# Mutating an antibody Fv against a helix-turn-helix protein

The target is a helix-turn-helix domain-containing protein from Paenibacillaceae.

Target sequence: MRYYTLSEVANKLTKASRNMLVTQERVWHWIEKEGLHAERVPDNIRVGTRPYLIAESDLISFLQEKGWNVDLIFPA

Starting heavy chain (HC) and light chain (LC), each numbered sequentially: VH: QVQLQQSGAELARPGASVKLSCKATGYTDTFLEIQWVKQRPGQGMEWIGAILLGTGKTRYTQKFKGKATLTADKSSSTAFMQLRSLASEDSAVYYCARPNDPALLYNLDYWGQGTTLTVSS VL: QAVVTQESALTTSPGETVTLTCRSSTGAIATSDIVNWVQEKPDHLFTGLIGGTTNRVPGVPARFSGSLIGDKAALTITGAQTEDEAIYFCALYVDGTVVFGGGTKLTVL

Backbone model:
């Protein structure tokens, strides 16, 4: 199972889009307010600005529900 | 320059079927999505469904399941919509549309010119 | 079924800023939701203006912007032009389908 930091999610979505910038703050807003599930990691593990990891299955489910092209973003 | 070229106007009798086309030109993408929209005077805009040209995956508004069938020819970047069991309420202008950014489905950024279907008895 | 509501008509003047709104019956429109703004001019000429709630379609004039305001999506025209007189539709992706609003007729006098 692949896990992502907020930065990795933001970069992956930005790279997949033609003209959209996805920021870490936007990903954090999805976690905080819009139902993207993330797992808190212990404070002694550095995963960027916020201590959270997002499982690939949770990310795919959220993005698909919101109309992202998961086949493009996560090619088999 | 992205363009969507739709097939010409159709005249049909009740009970018949018609197949409308929408060809994407300018560039092609493995993950190109084509959406279909119906416009009747007084009925507003209705989203019919969408097809991903690369995979053939489809999605429909419930009202149009059984009425519309979306297919595609990936090699020509052409989407098709077959409407069956035509009735007077199927008389409308039908549009295809596509996103500019393939990462987001269901954006309606580029539009075809529309195909007028008239169903007369 | 979600219902998307827009102002039926608005009037503005050249050079003025006007904001059109789009409301969903299912609740507040969130940043992860997809909102489209589409312009219809005479002879069924449809032009996409905004996709992904805020992303201007390439070639669309910079005076058009999309945003969220409170619970609603908004299309703002900063410095309206006479050629902006048109019908503006918003469309919202909800539960696997797209739902259109009824359209706002914008008059520029």
């Amino acid at each position: 199972m692949r896990y992502y930091t907020l930065s990795e999610v933001a970069n992956k979505l930005t790279k997949a889009s033609r003209n959209m910038l996805v920021t870490q703050e936007r990903v954090w807003h999805w976690i905080e307010k819009e139902g993207l599930h993330a797992e808190r990691v212990p404070d002694n593990i550095r995963v960027g600005t916020r201590p959270y990891l997002i499982a690939e299955s949770d990310l795919i489910s959220f993005l698909q529900e919101k109309g992202w092209n998961v086949d493009l973003i996560f090619p088999a | 320059q992205v363009q969507l070229q739709q097939s010409g106007a159709e005249l049909a009798r009740p009970g018949a079927s018609v197949k409308l086309s929408c060809k994407a030109t300018g560039y092609t993408d493995t993950f190109l999505e084509i959406q279909w929209v119906k416009q009747r005077p007084g009925q507003g805009m209705e989203w019919i469904g969408a097809i991903l040209l690369g995979t053939g995956k489809t999605r429909y508004t419930q009202k149009f399941k059984g009425k519309a069938t979306l297919t595609a020819d990936k090699s020509s970047s052409t989407a098709f919509m077959q409407l069956r069991s035509l009735a007077s309420e199927d008389s409308a202008v039908y549009y295809c549309a596509r996103p500019n950014d393939p990462a987001l489905l269901y954006n309606l950024d580029y539009w075809g010119q529309g195909t007028t279907l008239t169903v007369s008895s | 079924q979600a219902v998307v509501t827009q102002e039926s008509a608005l009037t503005t003047s050249p050079g003025e800023t006007v904001t059109l709104t789009c409301r969903s019956s299912t609740g507040a429109i969130a940043t992860s939701d997809i909102v489209n703004w589409v312009q219809e001019k005479p002879d069924h000429l449809f032009t996409g203006l905004i996709g992904g709630t805020t992303n201007r379609v390439p070639g669309v004039p910079a005076r058009f912007s999309g945003s969220l305001i409170g619970d609603k999506a908004a299309l703002t025209i900063t410095g309206a032009q006479t050629e902006d007189e048109a019908i503006y539709f918003c469309a919202l992706y909800v539960d696997g389908t797209v739902v259109f609003g009824g359209g706002t007729k914008l008059t520029v006098l």

All structures and binding changes here are computed predictions, not measurements.

## HC Asp101Tyr

HC Asp101, in CDR-H3, lies against target Ser17 and Arg18 and hydrogen-bonds to the arginine's backbone. With tyrosine here, the binder's predicted hold loosens greatly. The ring keeps only the Ser17 contact, and other HC contacts with Arg18 disappear, suggesting that its bulk displaces this target loop.

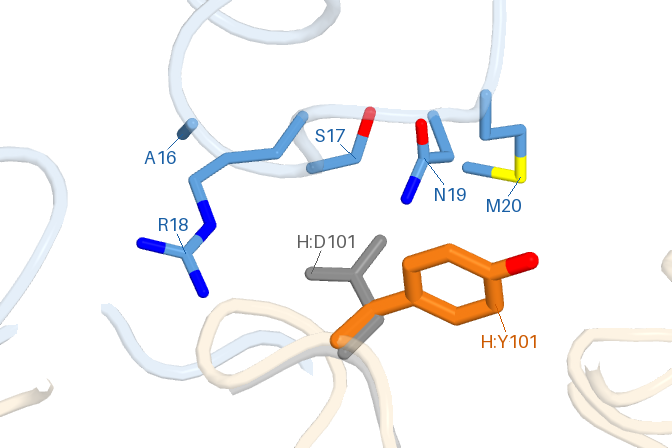
HC Asp101Tyr near target Ser17 and Arg18, with the old side chain gray, the new one orange and target residues blue. In every panel, a dashed line is a polar contact in that particular model; the text follows the consensus of the predictions, so the two can differ.

## HC Asp101Ser

This candidate shrinks the same aspartate to serine. The model reads the mutation as a loss for binding. Serine still touches target Ser17 and Arg18, but bonds to the backbone of Ala16 instead, and neighboring HC residues lose contacts. Aspartate probably positions CDR-H3 in a way neither replacement can.

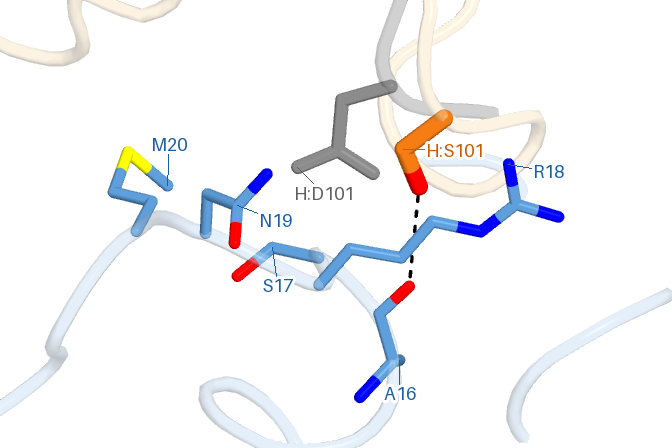
HC Asp101Ser beside target Ala16, Ser17 and Arg18.

## LC Thr31Asp

In CDR-L1, LC Thr31 touches target His29 and hydrogen-bonds to Arg26, Trp30 and Glu34. With aspartate substituted, modelled binding rises, and this candidate becomes the current lead. The carboxylate keeps the Trp30 bond and forms a salt bridge with Arg26, which apparently outweighs repulsion from nearby Glu34.

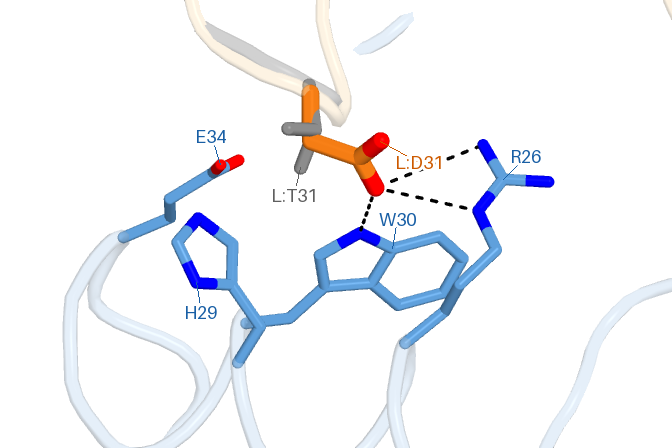
LC Thr31Asp among target Arg26, His29, Trp30 and Glu34.

## HC Tyr27Asp

HC Tyr27, in CDR-H1, only grazes target Arg18 in the current lead. The prediction places the aspartate candidate about level with that lead, so it is set aside. A salt bridge to Arg18 forms, but may merely repay the cost of stripping water from the charges.

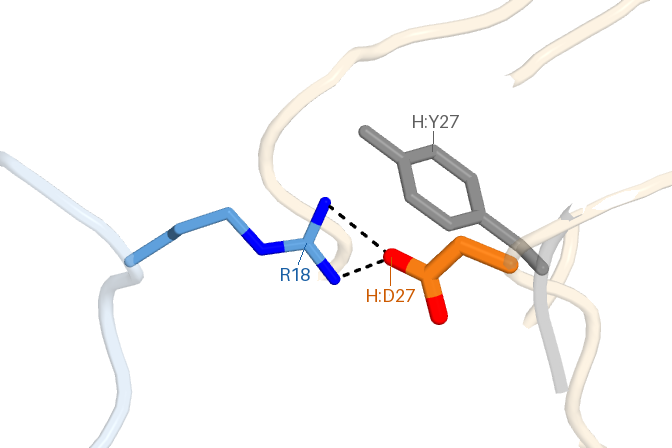
HC Tyr27Asp beside target Arg18.

## HC Tyr106Trp

HC Tyr106, in CDR-H3, rests against target Gly67. When tryptophan is introduced, the modelled complex is weaker. The larger ring still meets Gly67, but LC Ile34 no longer does, which suggests crowding where the two antibody chains converge.

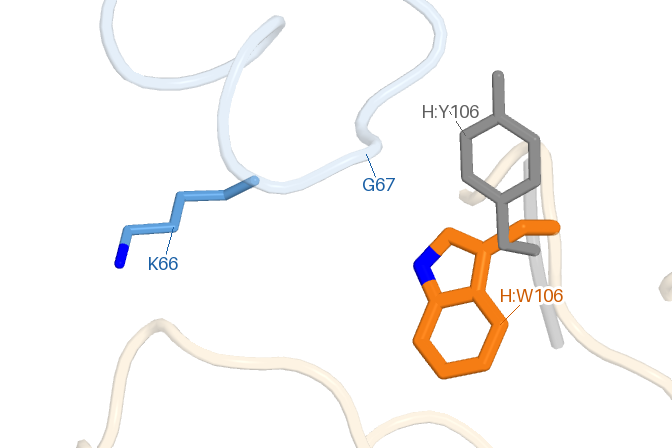
HC Tyr106Trp near target Lys66 and Gly67.

## HC Leu104Tyr

HC Leu104, in CDR-H3, nestles against target Met20 and Trp68. With tyrosine, the predicted grip slackens. Both contacts persist, but HC Ala103 parts from Trp68. This hydrophobic patch seems to accommodate branched leucine better than a long, flat ring with a polar tip.

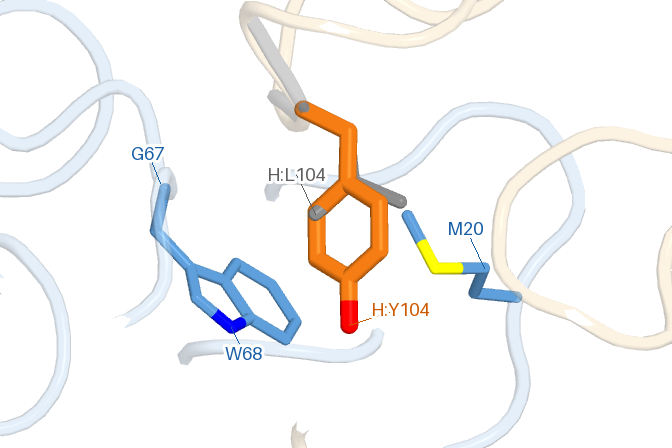
HC Leu104Tyr beside target Met20 and Trp68.

## HC Leu105Pro

Next along CDR-H3, HC Leu105 contacts target Trp68 and Asn69 and shares a backbone hydrogen bond with Gly67. Proline is a predicted gain for binding and joins LC Asp31 in the current lead. It preserves the packing, although the hydrogen bond goes, as expected for a residue without an amide hydrogen. Its ring may stiffen the loop in a binding conformation. An unfavorable approach of HC Arg98 to target Arg18 also disappears.

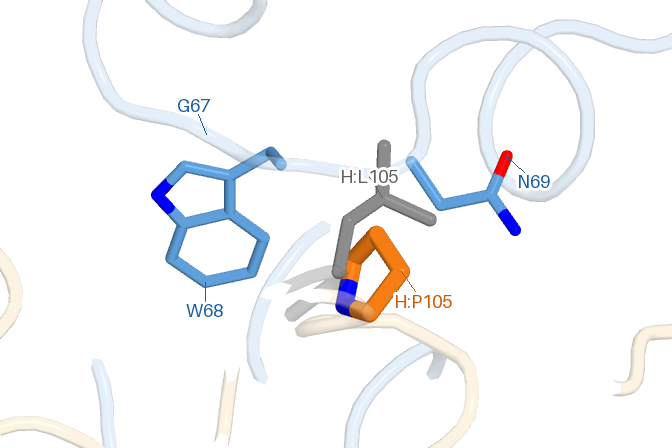
HC Leu105Pro alongside target Gly67, Trp68 and Asn69.

## HC Asn100Ser + LC Tyr93Phe

HC Asn100, in CDR-H3, bonds to target Arg18 through both backbone and side chain, while LC Tyr93, in CDR-L3, leans on target Lys66 and Gly67. With both mutations, computed binding holds roughly steady, and neither is kept. Serine retains only the backbone bond, and phenylalanine packs as tyrosine does. New hydrogen bonds from HC Asp101 may offset the losses.

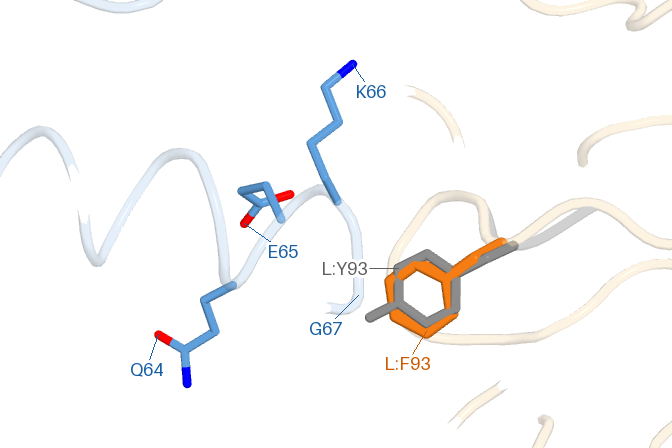
LC Tyr93Phe near target Lys66 and Gly67.

## HC Phe31Gly

HC Phe31, in CDR-H1, touches target Leu72. The model puts glycine about even with the current lead, which stays. The position loses steady contact with the target, so the ring probably contributes little.

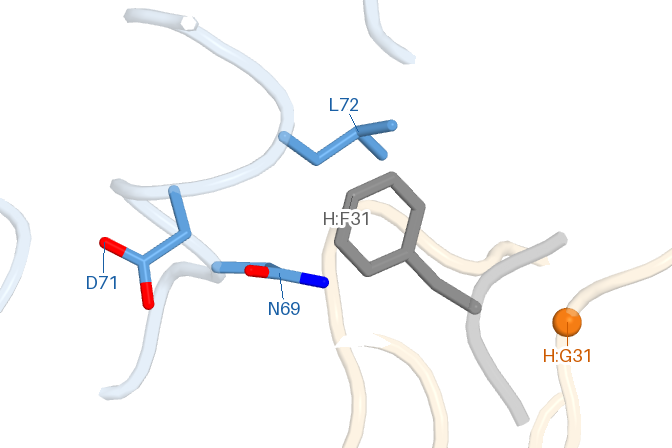
HC Phe31Gly near target Asn69, Asp71 and Leu72.

## HC Pro105His + LC Ala30Asn

HC Pro105 sits against target Trp68 and Asn69, and LC Ala30, in CDR-L1, against target Glu34. When both are mutated, the predicted complex is far weaker. The model cannot place this candidate reliably, so contacts offer no explanation, and either mutation could be responsible.

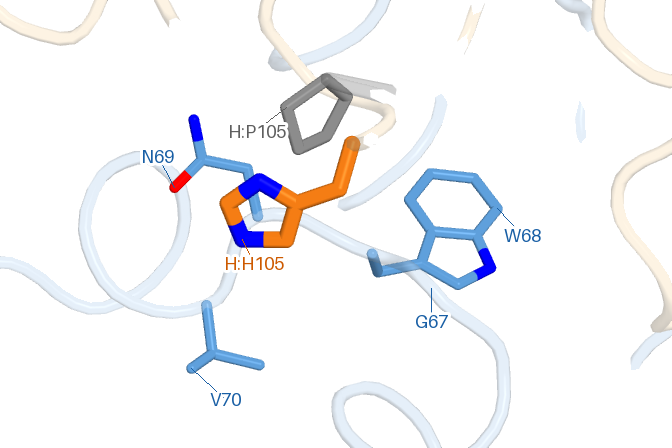
HC Pro105His with target Gly67, Trp68 and Asn69.

## HC Asp29Leu + HC Phe31Ile

In CDR-H1, HC Asp29 forms a salt bridge with target Arg18, and HC Phe31 meets target Leu72. With leucine and isoleucine in their places, the predicted hold is essentially unchanged, and the pair is not adopted. Neither new residue engages the target consistently, suggesting that both original contacts are dispensable.

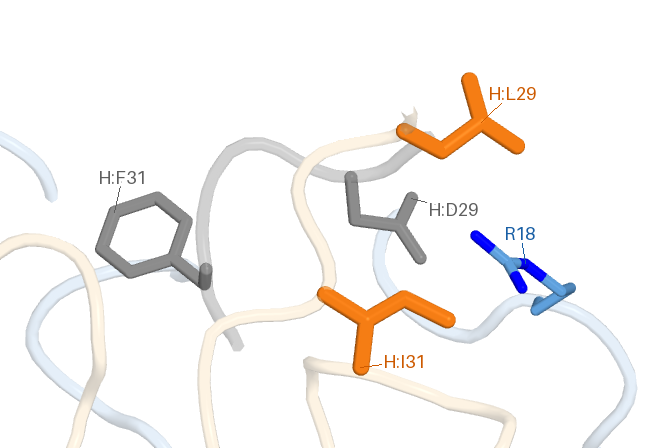
HC Asp29Leu + HC Phe31Ile with target Arg18, the earlier binder superimposed on the new pose.

## LC Ser32Arg

LC Ser32, in CDR-L1, tucks among target Trp30, Phe62 and Lys66, hydrogen-bonding to Glu34 and Lys66. Arginine is a large loss for computed binding. No dependable structure emerges, but a long, positive side chain plausibly cannot fit this confined site beside a lysine.

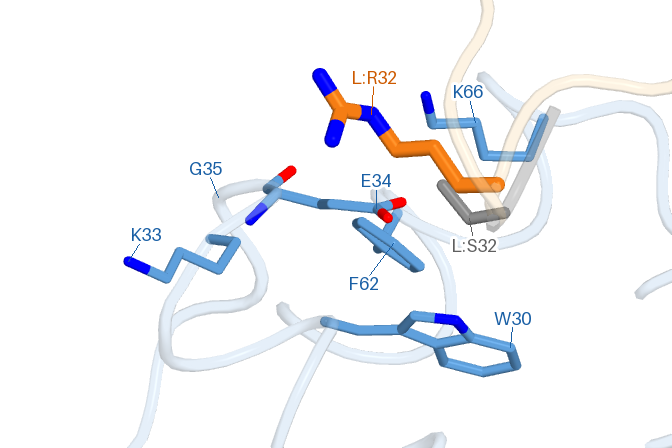
LC Ser32Arg superimposed on the earlier design's pose, among target Trp30, Glu34, Phe62 and Lys66.

## HC Phe31Asp + LC Asp31Thr

This candidate replaces the HC ring touching target Leu72 and reverts the LC aspartate paired with target Arg26. Binding drops, according to the model. HC Asp31 just brushes target Asn69, and LC Thr31 makes hydrogen bonds but no salt bridge. The reversion is the likelier cause, given the earlier result for LC Thr31Asp alone, although the new HC charge may contribute.

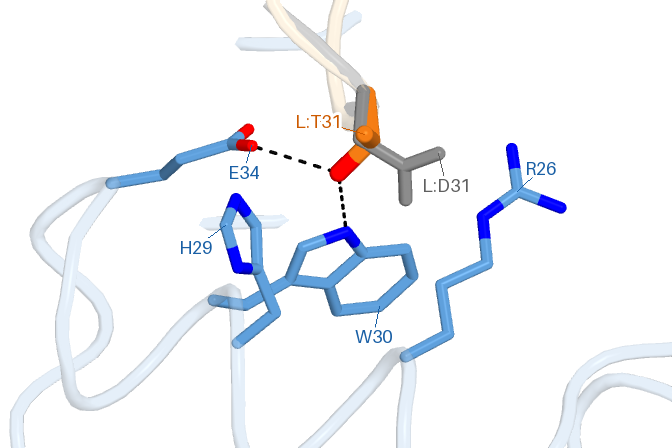
LC Asp31Thr among target Arg26, Trp30 and Glu34.

## HC Lys57Leu

HC Lys57, in CDR-H2, forms a salt bridge with target Asp71. The calculation ranks leucine alongside the current lead, and lysine stays. Leucine makes no lasting target contact, so the salt bridge appears to add little.

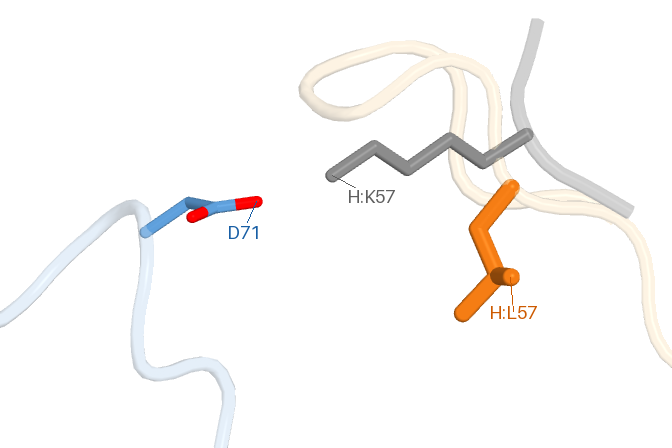
HC Lys57Leu near target Asp71.

## LC Asp31Glu

LC Asp31 pairs with target Arg26 and bonds to Trp30. When glutamate lengthens it by one carbon, the modelled complex is weaker. Both interactions survive, but a backbone bond to Arg26 is lost, along with some contacts elsewhere. Reach seems to matter here as well as charge.

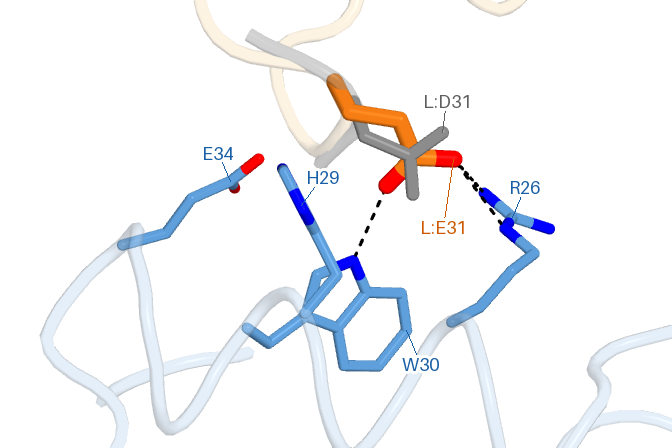
LC Asp31Glu beside target Arg26, Trp30 and Glu34.

## HC Leu104Asp

This mutation puts a charge where HC Leu104 meets target Met20 and Trp68. With aspartate, the predicted hold loosens sharply. The binder's placement is uncertain, but burying a carboxylate against nonpolar groups is likely costly. Like the tyrosine result, this points to a need for leucine's shape and hydrophobicity.

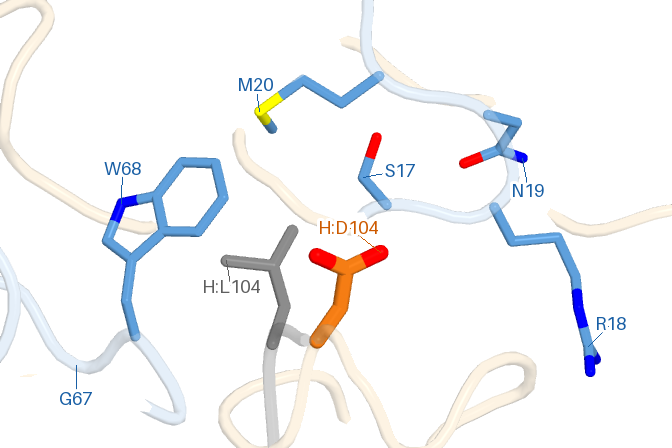
HC Leu104Asp overlaid on the earlier design's pose, near target Met20 and Trp68.

## HC Asn100Tyr + LC Tyr93Phe

HC Asn100 hydrogen-bonds to target Arg18, and LC Tyr93 lies against target Lys66 and Gly67. The paired mutations are a predicted gain, and both enter the current lead. HC Tyr100 keeps the backbone bond and packs against target Arg18 and Asn19, while LC Phe93 preserves the old ring's contacts. The earlier candidate with HC Ser100 and LC Phe93 differs only at HC position 100 and shows no gain, so the tyrosine's added packing probably makes the difference. Whether phenylalanine helps is unresolved.

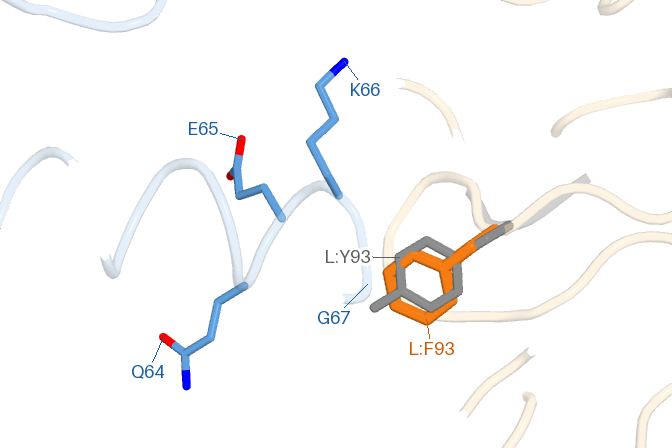
LC Tyr93Phe alongside target Glu65, Lys66 and Gly67.

## LC Thr31Asp + HC Leu105Pro + HC Asn100Tyr + LC Tyr93Phe

The best design overall combines these four mutations. It is predicted to bind far better than the starting antibody, with a confidently modelled interface.

Final sequence: VH: QVQLQQSGAELARPGASVKLSCKATGYTDTFLEIQWVKQRPGQGMEWIGAILLGTGKTRYTQKFKGKATLTADKSSSTAFMQLRSLASEDSAVYYCARPYDPALPYNLDYWGQGTTLTVSS VL: QAVVTQESALTTSPGETVTLTCRSSTGAIADSDIVNWVQEKPDHLFTGLIGGTTNRVPGVPARFSGSLIGDKAALTITGAQTEDEAIYFCALFVDGTVVFGGGTKLTVL

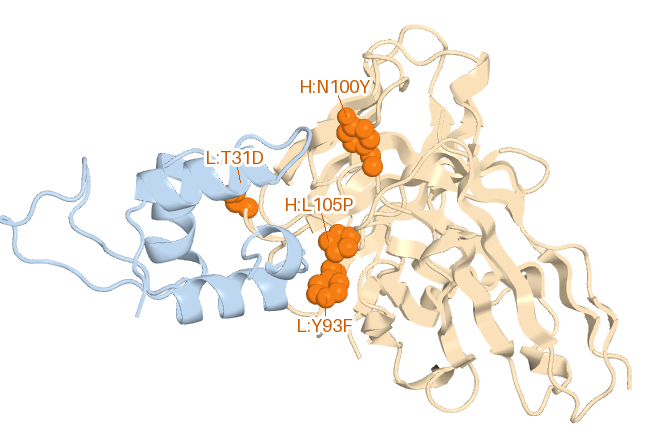
The whole final complex, with the target pale blue, the binder pale orange and the mutated side chains as orange spheres.

## What this target wants from a binder

The predictions favor an interface carried by CDR-H3 and CDR-L1. Against the target loop from Ser17 to Asn19, they prefer aspartate at HC 101 for hydrogen bonding and tyrosine at HC 100 for packing, the latter tested only with LC Phe93. Around target Met20, Trp68 and Asn69, they prefer hydrophobic leucine at HC 104 and rigid proline at HC 105. In CDR-L1, they favor a short acidic side chain at LC 31, facing target Arg26, and small, polar serine at LC 32.

They disfavor bulk at HC 101, arginine at LC 32 and aspartate at HC 104 most strongly, along with HC Pro105His + LC Ala30Asn. Serine at HC 101 and larger side chains at HC 104, HC 106 and LC 31 also lower predicted binding. The changes tried at HC 27, 29 and 57, and removal of the ring at HC 31, matter little in the model, even when they make or break a salt bridge.